# Fitting a nanobody to a charged and aromatic surface of a MarR regulator

The site on this MarR family transcriptional regulator posed a mixed chemical problem. Its helices placed glutamates and a lysine beside tyrosines, while a neighboring loop exposed a proline and a phenylalanine. A nanobody had to cover the nonpolar groups without stranding the charges away from water or a partner. All structures and binding effects described here came from computation, not measurement.

Target sequence: MDKTPQFNIEETFCEYLSKYYRGSNNPASSKTLEAVFHVKGSEIRRIVNSLRSKGEPICSDYDGYFYADNQHEINATIAQLTSRIQKIAKARDGLVNRTGKDD

Starting nanobody: EVQLVESGGGVVQPGGSLRLSCAASGFSIDDAFMYWYRQAAGIERELIASISLKGRTRYVDSVKGRFTISRDNSENTMYLQMNSLRAEDTGLYYCAAAVFSGKRDRGGDAYSYWGQGTLVTVSS

In silico complex, binder last:
Amino acid sequence: MDKTPQFNIEETFCEYLSKYYRGSNNPASSKTLEAVFHVKGSEIRRIVNSLRSKGEPICSDYDGYFYADNQHEINATIAQLTSRIQKIAKARDGLVNRTGKDD
Amino acid sequence: EVQLVESGGGVVQPGGSLRLSCAASGFSIDDAFMYWYRQAAGIERELIASISLKGRTRYVDSVKGRFTISRDNSENTMYLQMNSLRAEDTGLYYCAAAVFSGKRDRGGDAYSYWGQGTLVTVSS
């Protein structure tokens, strides 16, 4: 009977990126990470969010995830997250405006 | 091909010591998260110690302070030094590895490997 040898998946994930996928020119795709850690993409997103919340410099772009090599990469990820927050707020505001019009 | 071979198990009295070895072939132990598991009769296998890619060690509370995981790159071998052994430490001890070659694609499940186990018996 085989067991997946994992102790702390978030720590393992962070060290894996830190060792093998550093910098924006060397991202790991979601599919690669799903295969390596035997999890679905939703779990990858949860792990990344948890690590970022703890201050680990896990960055992302169109091609996947990577451990930051410099502050410019971190700032770019912050800008991406900020843009997503703004888009969510715009959608929320649209619903608020509809509710006001219906009454 | 990747293999892990445990050795060093045996019979020892309470309070005694044993050193387990896990000889690896087919990969460098520096490119793996490596683990020790143990299995007592009738119980599921439990993780007891690990050593990360960066050499960070972790232990479950029941063995912390008594067991030490280490590795020797020149022998490509991981060790578990077990001191102050107790009857509840009796079981089959397995090494395991999550191997990362730096390549993006080696097949998902093919990254996990297990040894056959070595028996440790702690008895009066």
């Amino acid at each position: 009977m085989d067991k997946t040898p994992q102790f702390n998946i978030e720590e393992t994930f962070c060290e894996y990126l830190s060792k093998y996928y550093r910098g924006s020119n060397n991202p790991a795709s979601s599919k690669t990470l799903e295969a390596v850690f035997h999890v679905k993409g939703s779990e990858i997103r949860r792990i990344v969010n948890s690590l970022r919340s703890k201050g680990e410099p896990i960055c992302s772009d169109y091609d996947g995830y990577f451990y930051a090599d410099n502050q410019h990469e971190i700032n770019a990820t912050i800008a991406q997250l900020t843009s997503r927050i703004q888009k969510i707020a715009k959608a929320r505001d649209g619903l608020v405006n509809r509710t006001g019009k219906d009454d | 091909e990747v293999q892990l071979v445990e050795s060093g198990g045996g019979v020892v009295q309470p309070g005694g010591s044993l050193r387990l070895s896990c000889a690896a072939s087919g990969f460098s132990i520096d490119d793996a998260f490596m683990y020790w598991y143990r299995q007592a009769a009738g119980i599921e296998r439990e993780l007891i110690a690990s050593i990360s890619l960066k050499g960070r060690t972790r232990y479950v509370d029941s063995v912390k302070g008594r067991f030490t995981i280490s590795r020797d790159n020149s022998e490509n071998t991981m060790y578990l030094q077990m001191n102050s052994l107790r009857a509840e430490d009796t079981g089959l001890y397995y090494c395991a590895a999550a191997v990362f070659s730096g390549k993006r694609d080696r097949g998902g499940d093919a990254y996990s490997y297990w040894g056959q186990g070595t028996l440790v018996t702690v008895s009066s």

Residues were numbered sequentially along each chain, not by an antibody scheme.

## The charged helix and its flanks

The binder replacement K54→F left predicted affinity about level with the start and was not kept. In CDR2, the lysine had rested against target E15 and hydrogen-bonded to S18. Phenylalanine preserved a backbone hydrogen bond to E15 and lay across E15, S18 and K19, apparently an even trade of a polar bond for wider contact.

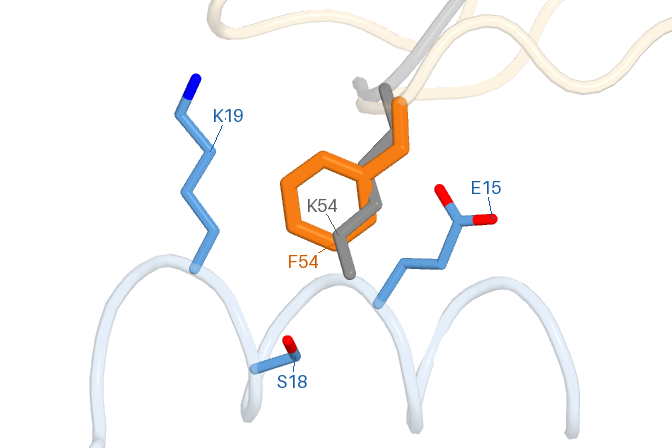
K54→F is shown with the old side chain in gray, the new one in orange, and target E15, S18 and K19 in blue. These views use one predicted model apiece and draw its polar contacts as dashes; the description keeps to bonds found in a majority of the models.

With D31→W/D109→V, predicted affinity fell below that of the start. Binder D31 in CDR1 had formed a salt bridge with target K19 and a hydrogen bond to Y20, while D109 in CDR3 had hydrogen-bonded to target H38. The variant could not be placed reliably. Losing the charge pair was a plausible cause, though neither replacement was tested alone.

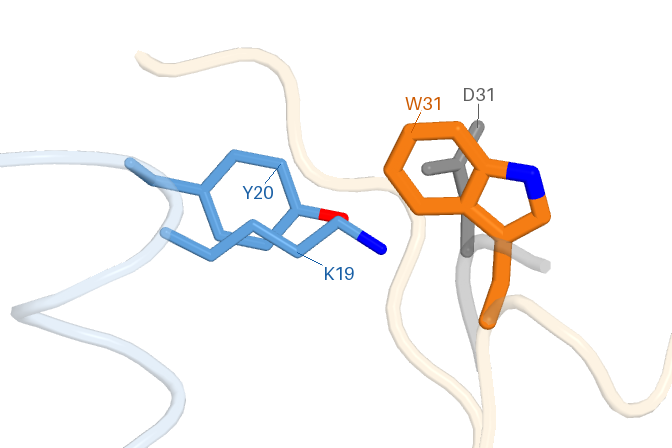
D31→W is shown beside target K19 and Y20.

F33→Y/Y59→H/A97→I/F100→Y underperformed the start in silico. Binder F33 had leaned on target T12 and E15, and binder F100 had nestled among target Y16, Y20 and V36; the other two positions had made little or no contact. New hydroxyls might have been costly to bury, but without a dependable structure no replacement could be singled out.

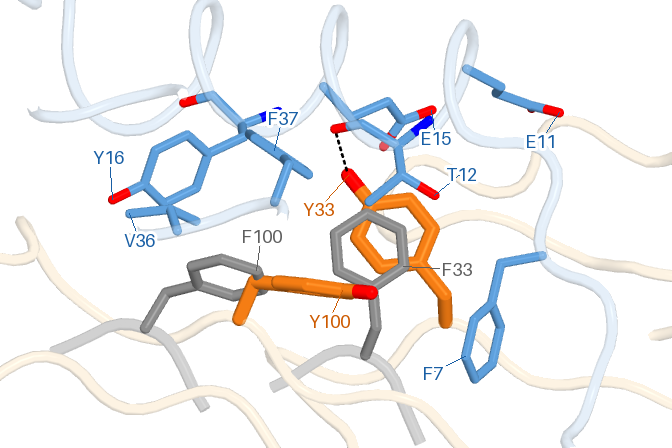
F100→Y and F33→Y are shown with target residues including F7, T12, E15, Y16 and V36.

R58→W made the nanobody less likely to bind than the start, by the model. The CDR2 arginine had lain against target E11 and formed a salt bridge with it, whereas the variant found no convincing position. This lone replacement suggested that a bulky neutral ring was a poor substitute for a flexible cation facing the glutamate.

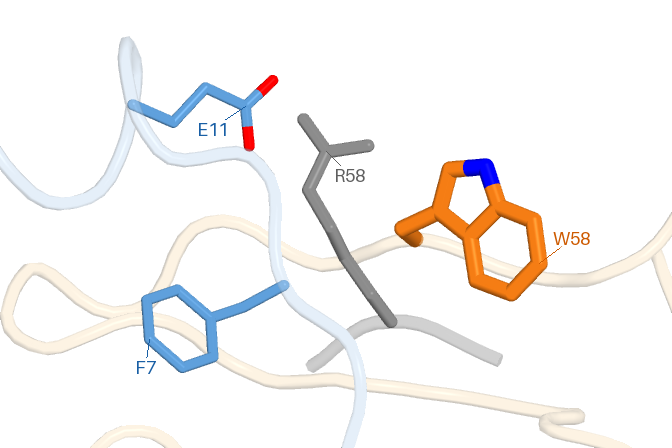
R58→W is shown near target F7 and E11.

For F33→Y/S52→Y/Y59→N/R104→D, predicted affinity was lower than at the start. Binder S52 had hydrogen-bonded to target E15, and binder R104 had touched target Y21 and bonded to N26. The new arrangement was uncertain. Tyrosines at binder positions 33 and 52 may have crowded the helix, although the accompanying replacements could also have mattered.

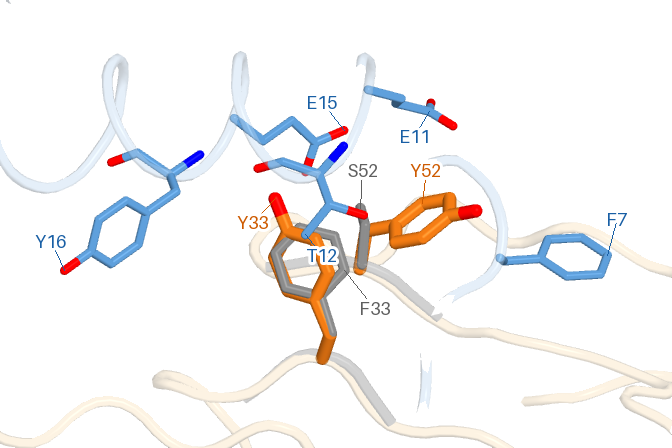
F33→Y and S52→Y are overlaid on the earlier design's pose, near target F7, E11, T12, E15 and Y16.

L53→I/Y59→D performed about like the start in silico and was set aside. Binder I53 retained leucine's contact with target E15, added a backbone hydrogen bond to it and reached K19. Binder position 59 still lacked a lasting contact. Elsewhere, binder K103 engaged target Y21 and N26, yet these additions brought no evident benefit.

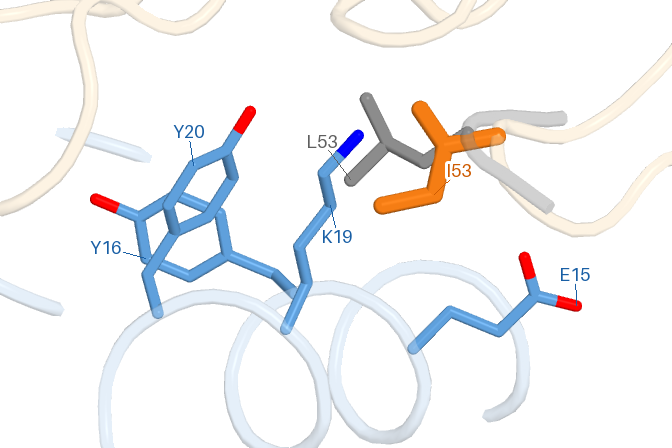
L53→I is shown with target E15, Y16, K19 and Y20.

## The tyrosine patch and the N-terminal loop

Predicted affinity held steady with R104→P/G108→S, so the start remained the best design so far. Proline gave up arginine's hydrogen bond to target N26 and only grazed Y16, Y21 and T32, while binder S108 merely brushed target V36. Binder K103 took over the contacts with target Y21 and N26, which may have offset the loss.

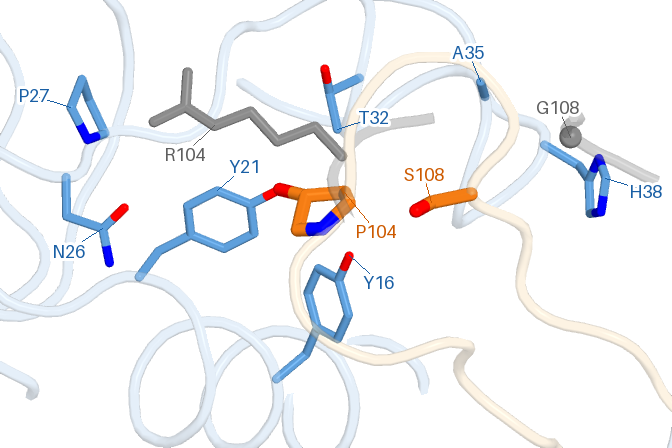
R104→P and G108→S are shown with target residues including Y16, Y21, N26, T32 and A35.

With Y35→G/R104→L, the modelled interface improved, and this variant became the best design so far. Binder Y35 had covered target P5 and Q6 and hydrogen-bonded to the P5 backbone. Glycine scarcely reached the target, but binder F33 and A98 now met target F7, and F33 also met E11. In CDR3, L104 exchanged arginine's contacts for nonpolar ones with target A35 and V36, plus a backbone hydrogen bond to Y16. Removing the tyrosine may have let the target loop settle closer, but the two replacements were not tested separately.

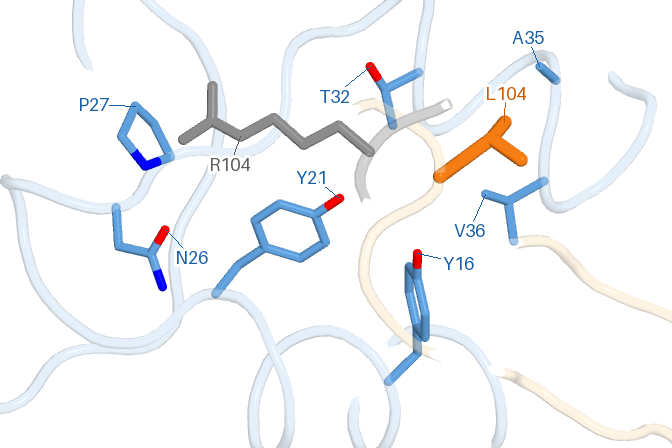
R104→L is shown with target residues including Y16, Y21, N26, A35 and V36.

L53→H/K103→Y sent predicted affinity far below that of the best design so far. Binder L53 had rested on target E15 and bonded to it through the backbone, while binder K103 had stretched along target Y20 and Y21 to hydrogen-bond with N26. No trustworthy complex emerged. Rigid rings may have fitted poorly where one or both aliphatic chains had lain.

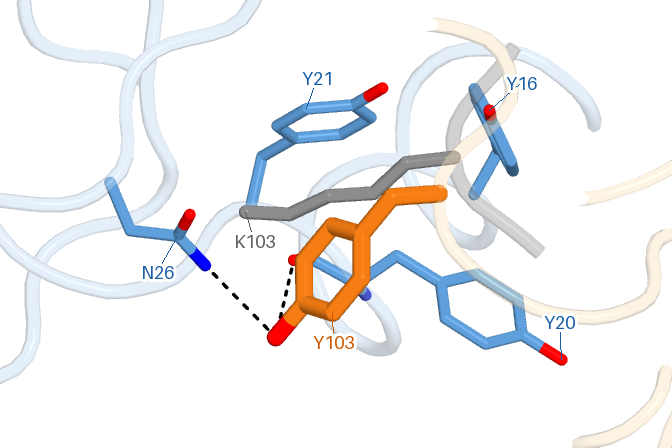
K103→Y is shown among target Y16, Y20, Y21 and N26.

K54→R/A98→V/G102→A/K103→G was about as likely to bind as the best design so far, by the model, and was not carried forward. The nanobody shifted: its V98 touched target P5 as well as F7, its L53 reached Y16, and its A102 leaned on Y20 in place of glycine's backbone bond to Y16. Meanwhile, binder R54 lacked the bond to target S18, binder G103 made no stable contact, and binder F33 left target E11, T12 and E15. Gains and losses seemed to cancel.

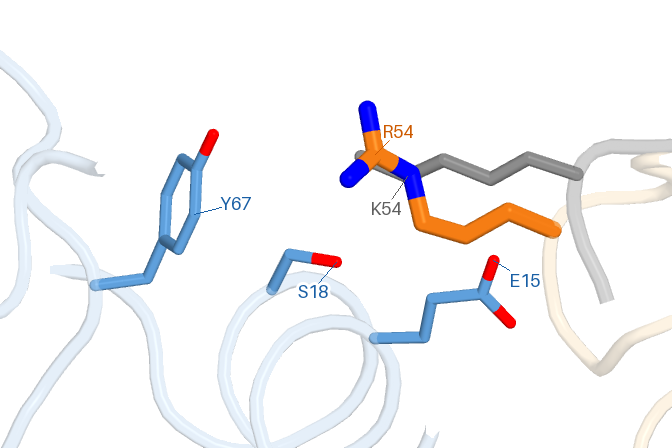
K54→R is shown near target E15, S18 and Y67.

## Where the loop meets the helix

Predicted affinity rose with F33→V, which was added to the best design so far. The CDR1 phenylalanine had spanned target F7, E11, T12 and E15, whereas valine touched just F7 and T12. Binder L53 gained contact with target Y16, although CDR3 lost hydrogen bonds to target Y16, Y20 and Y21, and binder K54 approached the like charge of target R22. A compact nonpolar group perhaps suited this junction better than a ring pressed against glutamates; the contacts alone did not explain the gain.

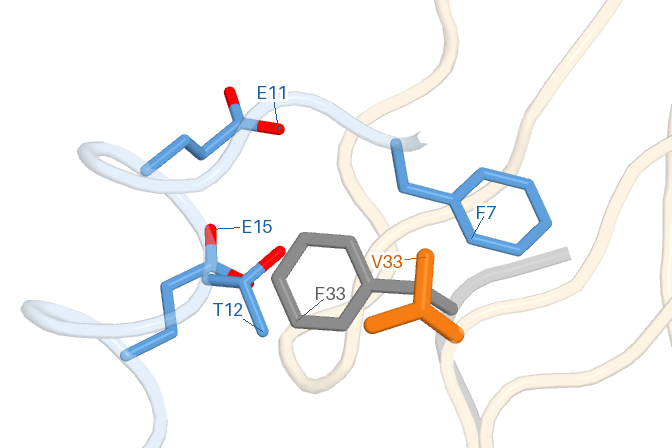
F33→V is shown with target F7, E11, T12 and E15.

On this background, K54→F produced no appreciable change in predicted affinity and was not retained. The ring again covered target E15, S18 and K19, and it removed the positive charge near target R22. Those advantages may have been balanced by the lost hydrogen bond to S18.

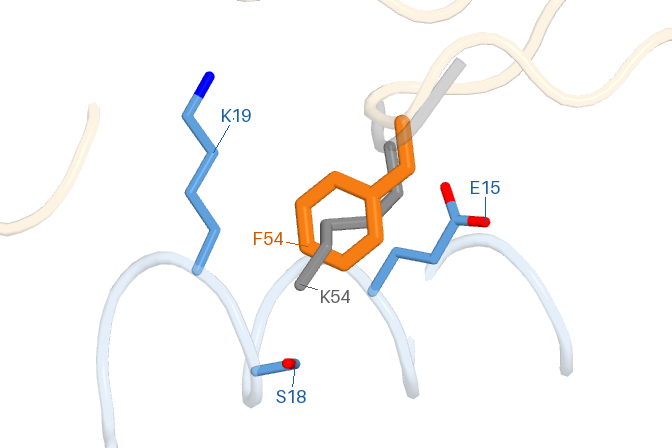
K54→F is shown against target E15, S18 and K19.

The modelled interface deteriorated when S52→G/L104→R was applied to the best design so far. Glycine lacked the hydroxyl that had bonded to target E15, and arginine lay on target Y20 instead of making leucine's backbone bond to Y21. The nanobody moved, gaining framework contacts with target N8 while its D30 and D31 lost their hold on target K19 and Y20. The serine might have helped keep the helix in register, though either replacement could have driven the shift.

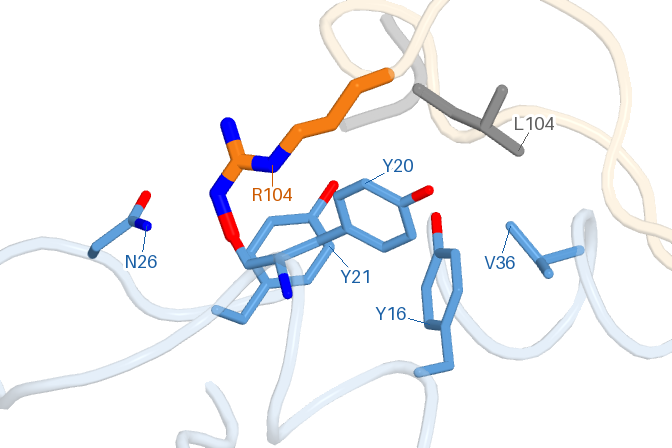
L104→R is shown near target Y16, Y20, Y21, N26 and V36.

G35→K/R56→G greatly underperformed the best design so far in silico. Binder G35 had sat at the edge of target F7, and binder R56 had formed a salt bridge with target E11. The variant had no reliable placement. It plausibly suffered from a long, charged chain beside the phenyl ring, from the missing charge pair, or from both.

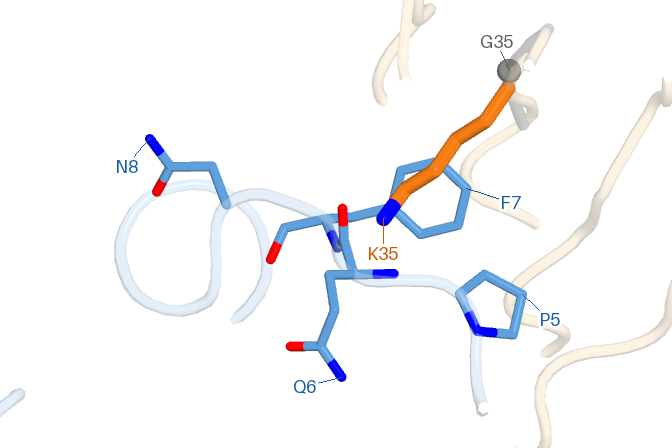
G35→K is overlaid on the earlier design's pose, beside target P5, Q6, F7 and N8.

## CDR3 and the edges of the site

D30→Y/V33→L/L104→M/D109→L had lower predicted affinity than the best design so far. Binder Y30 kept the backbone bond to target K19, but binder L33 held only target F7, losing T12, and binder M104 lost the backbone bond to target Y21. Binder position 109 moved from target H38 to I9 and F37. That new nonpolar contact apparently did not repay the losses, which also included those of binder Y37 with target Q6 and binder A96 with target P5.

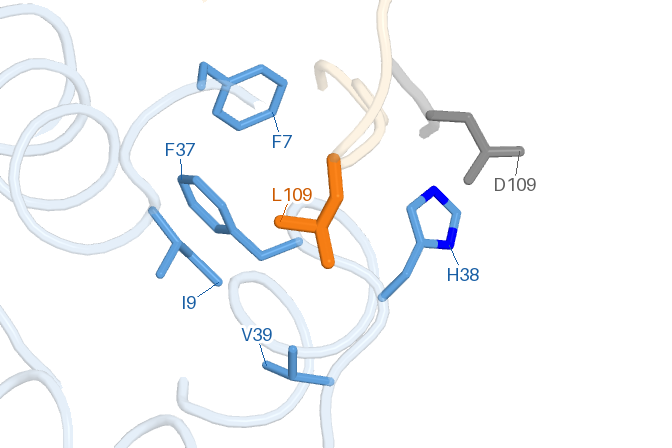
D109→L is shown with the old binder overlaid on the new pose, near target residues including I9, F37 and H38.

With L53→N/K54→N/A96→I/A98→Y, predicted affinity fell steeply from the best design so far. Binder L53 and K54 had together covered target E15 and Y16, while binder A96 and A98 had fitted against target P5 and F7. The model could not settle on a complex. Large side chains at the alanine positions may have crowded the loop, and asparagine at 53 would have offered less nonpolar surface.

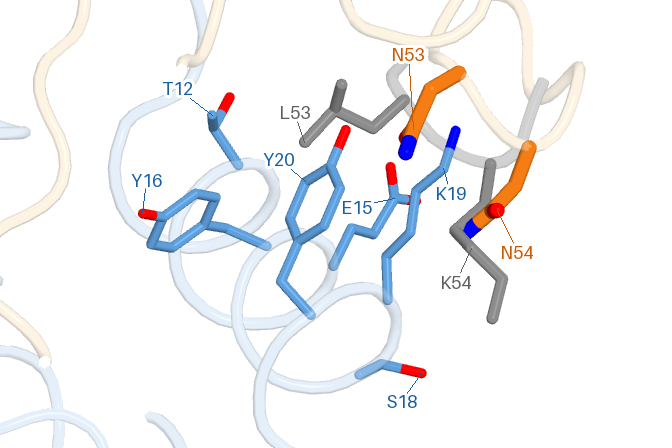
L53→N and K54→N are overlaid on the earlier design's pose, near target residues including E15, Y16, S18 and K19.

K54→F/A98→N/K103→G/D109→G outperformed the best design so far in silico and was kept. Binder N98 maintained contact with target F7 and added a hydrogen bond to the P5 backbone. Binder G103 traded lysine's contacts with target Y21 and N26 for a backbone bond to Y21, while binder G109 left target H38. Binder S101 and G108 gained backbone bonds to target Y16 and Y21, respectively, suggesting that the glycines let CDR3 lie closer. Binder F54 covered target E15, S18 and K19, but had been neutral alone, so the gain probably depended on the other replacements or on the combination.

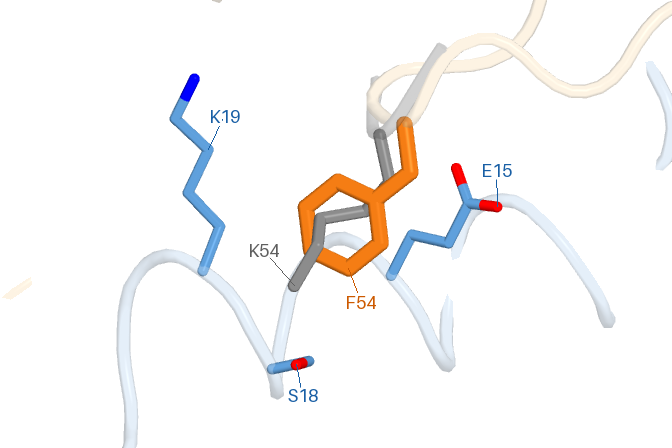
K54→F is shown alongside target E15, S18 and K19.

## The whole interface

The best design overall carried F33→V/Y35→G/K54→F/A98→N/K103→G/R104→L/D109→G. Its predicted affinity was far higher than that of the start, and its interface was modelled with confidence.

Final nanobody: EVQLVESGGGVVQPGGSLRLSCAASGFSIDDAVMGWYRQAAGIERELIASISLFGRTRYVDSVKGRFTISRDNSENTMYLQMNSLRAEDTGLYYCAANVFSGGLDRGGGAYSYWGQGTLVTVSS

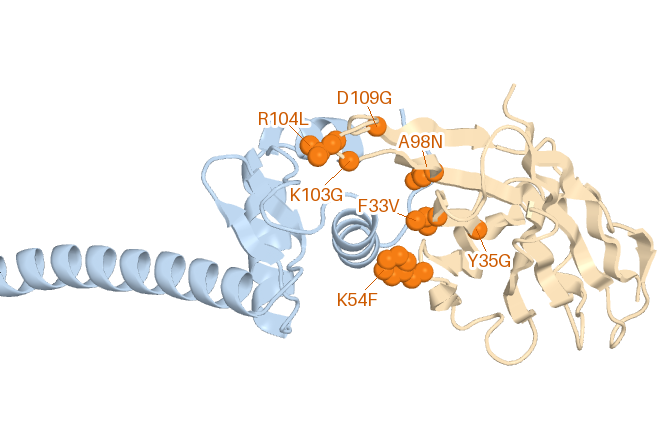
The final complex is shown with the target in pale blue, the binder in pale orange, and side chains that differ from the start as orange spheres.

Along the helix, the predictions favored complementary charge and polarity: binder R56 and R58 opposite target E11, a small hydrogen-bonding S52 opposite target E15, and an acidic D31 opposite target K19 and Y20. Binder position 53 suited leucine or isoleucine, while 54 accepted either a cation or a phenyl ring.

Around target P5, F7 and T12, they favored compact binder residues, namely valine at 33, glycine at 35, alanine at 96 and asparagine at 98, bordered by framework Y37, L47 and W114. Of these, only the valine was supported by a lone replacement. Over the target's tyrosines and V36, they favored the nonpolar ring of binder F100 within a glycine-rich CDR3 that hydrogen-bonded through its backbone.

The changes to avoid, inferred mostly from combined replacements, were removing the partners of target E11, E15 and K19, making binder position 53 polar, and putting bulky side chains at binder positions 33, 35, 52, 96 or 98.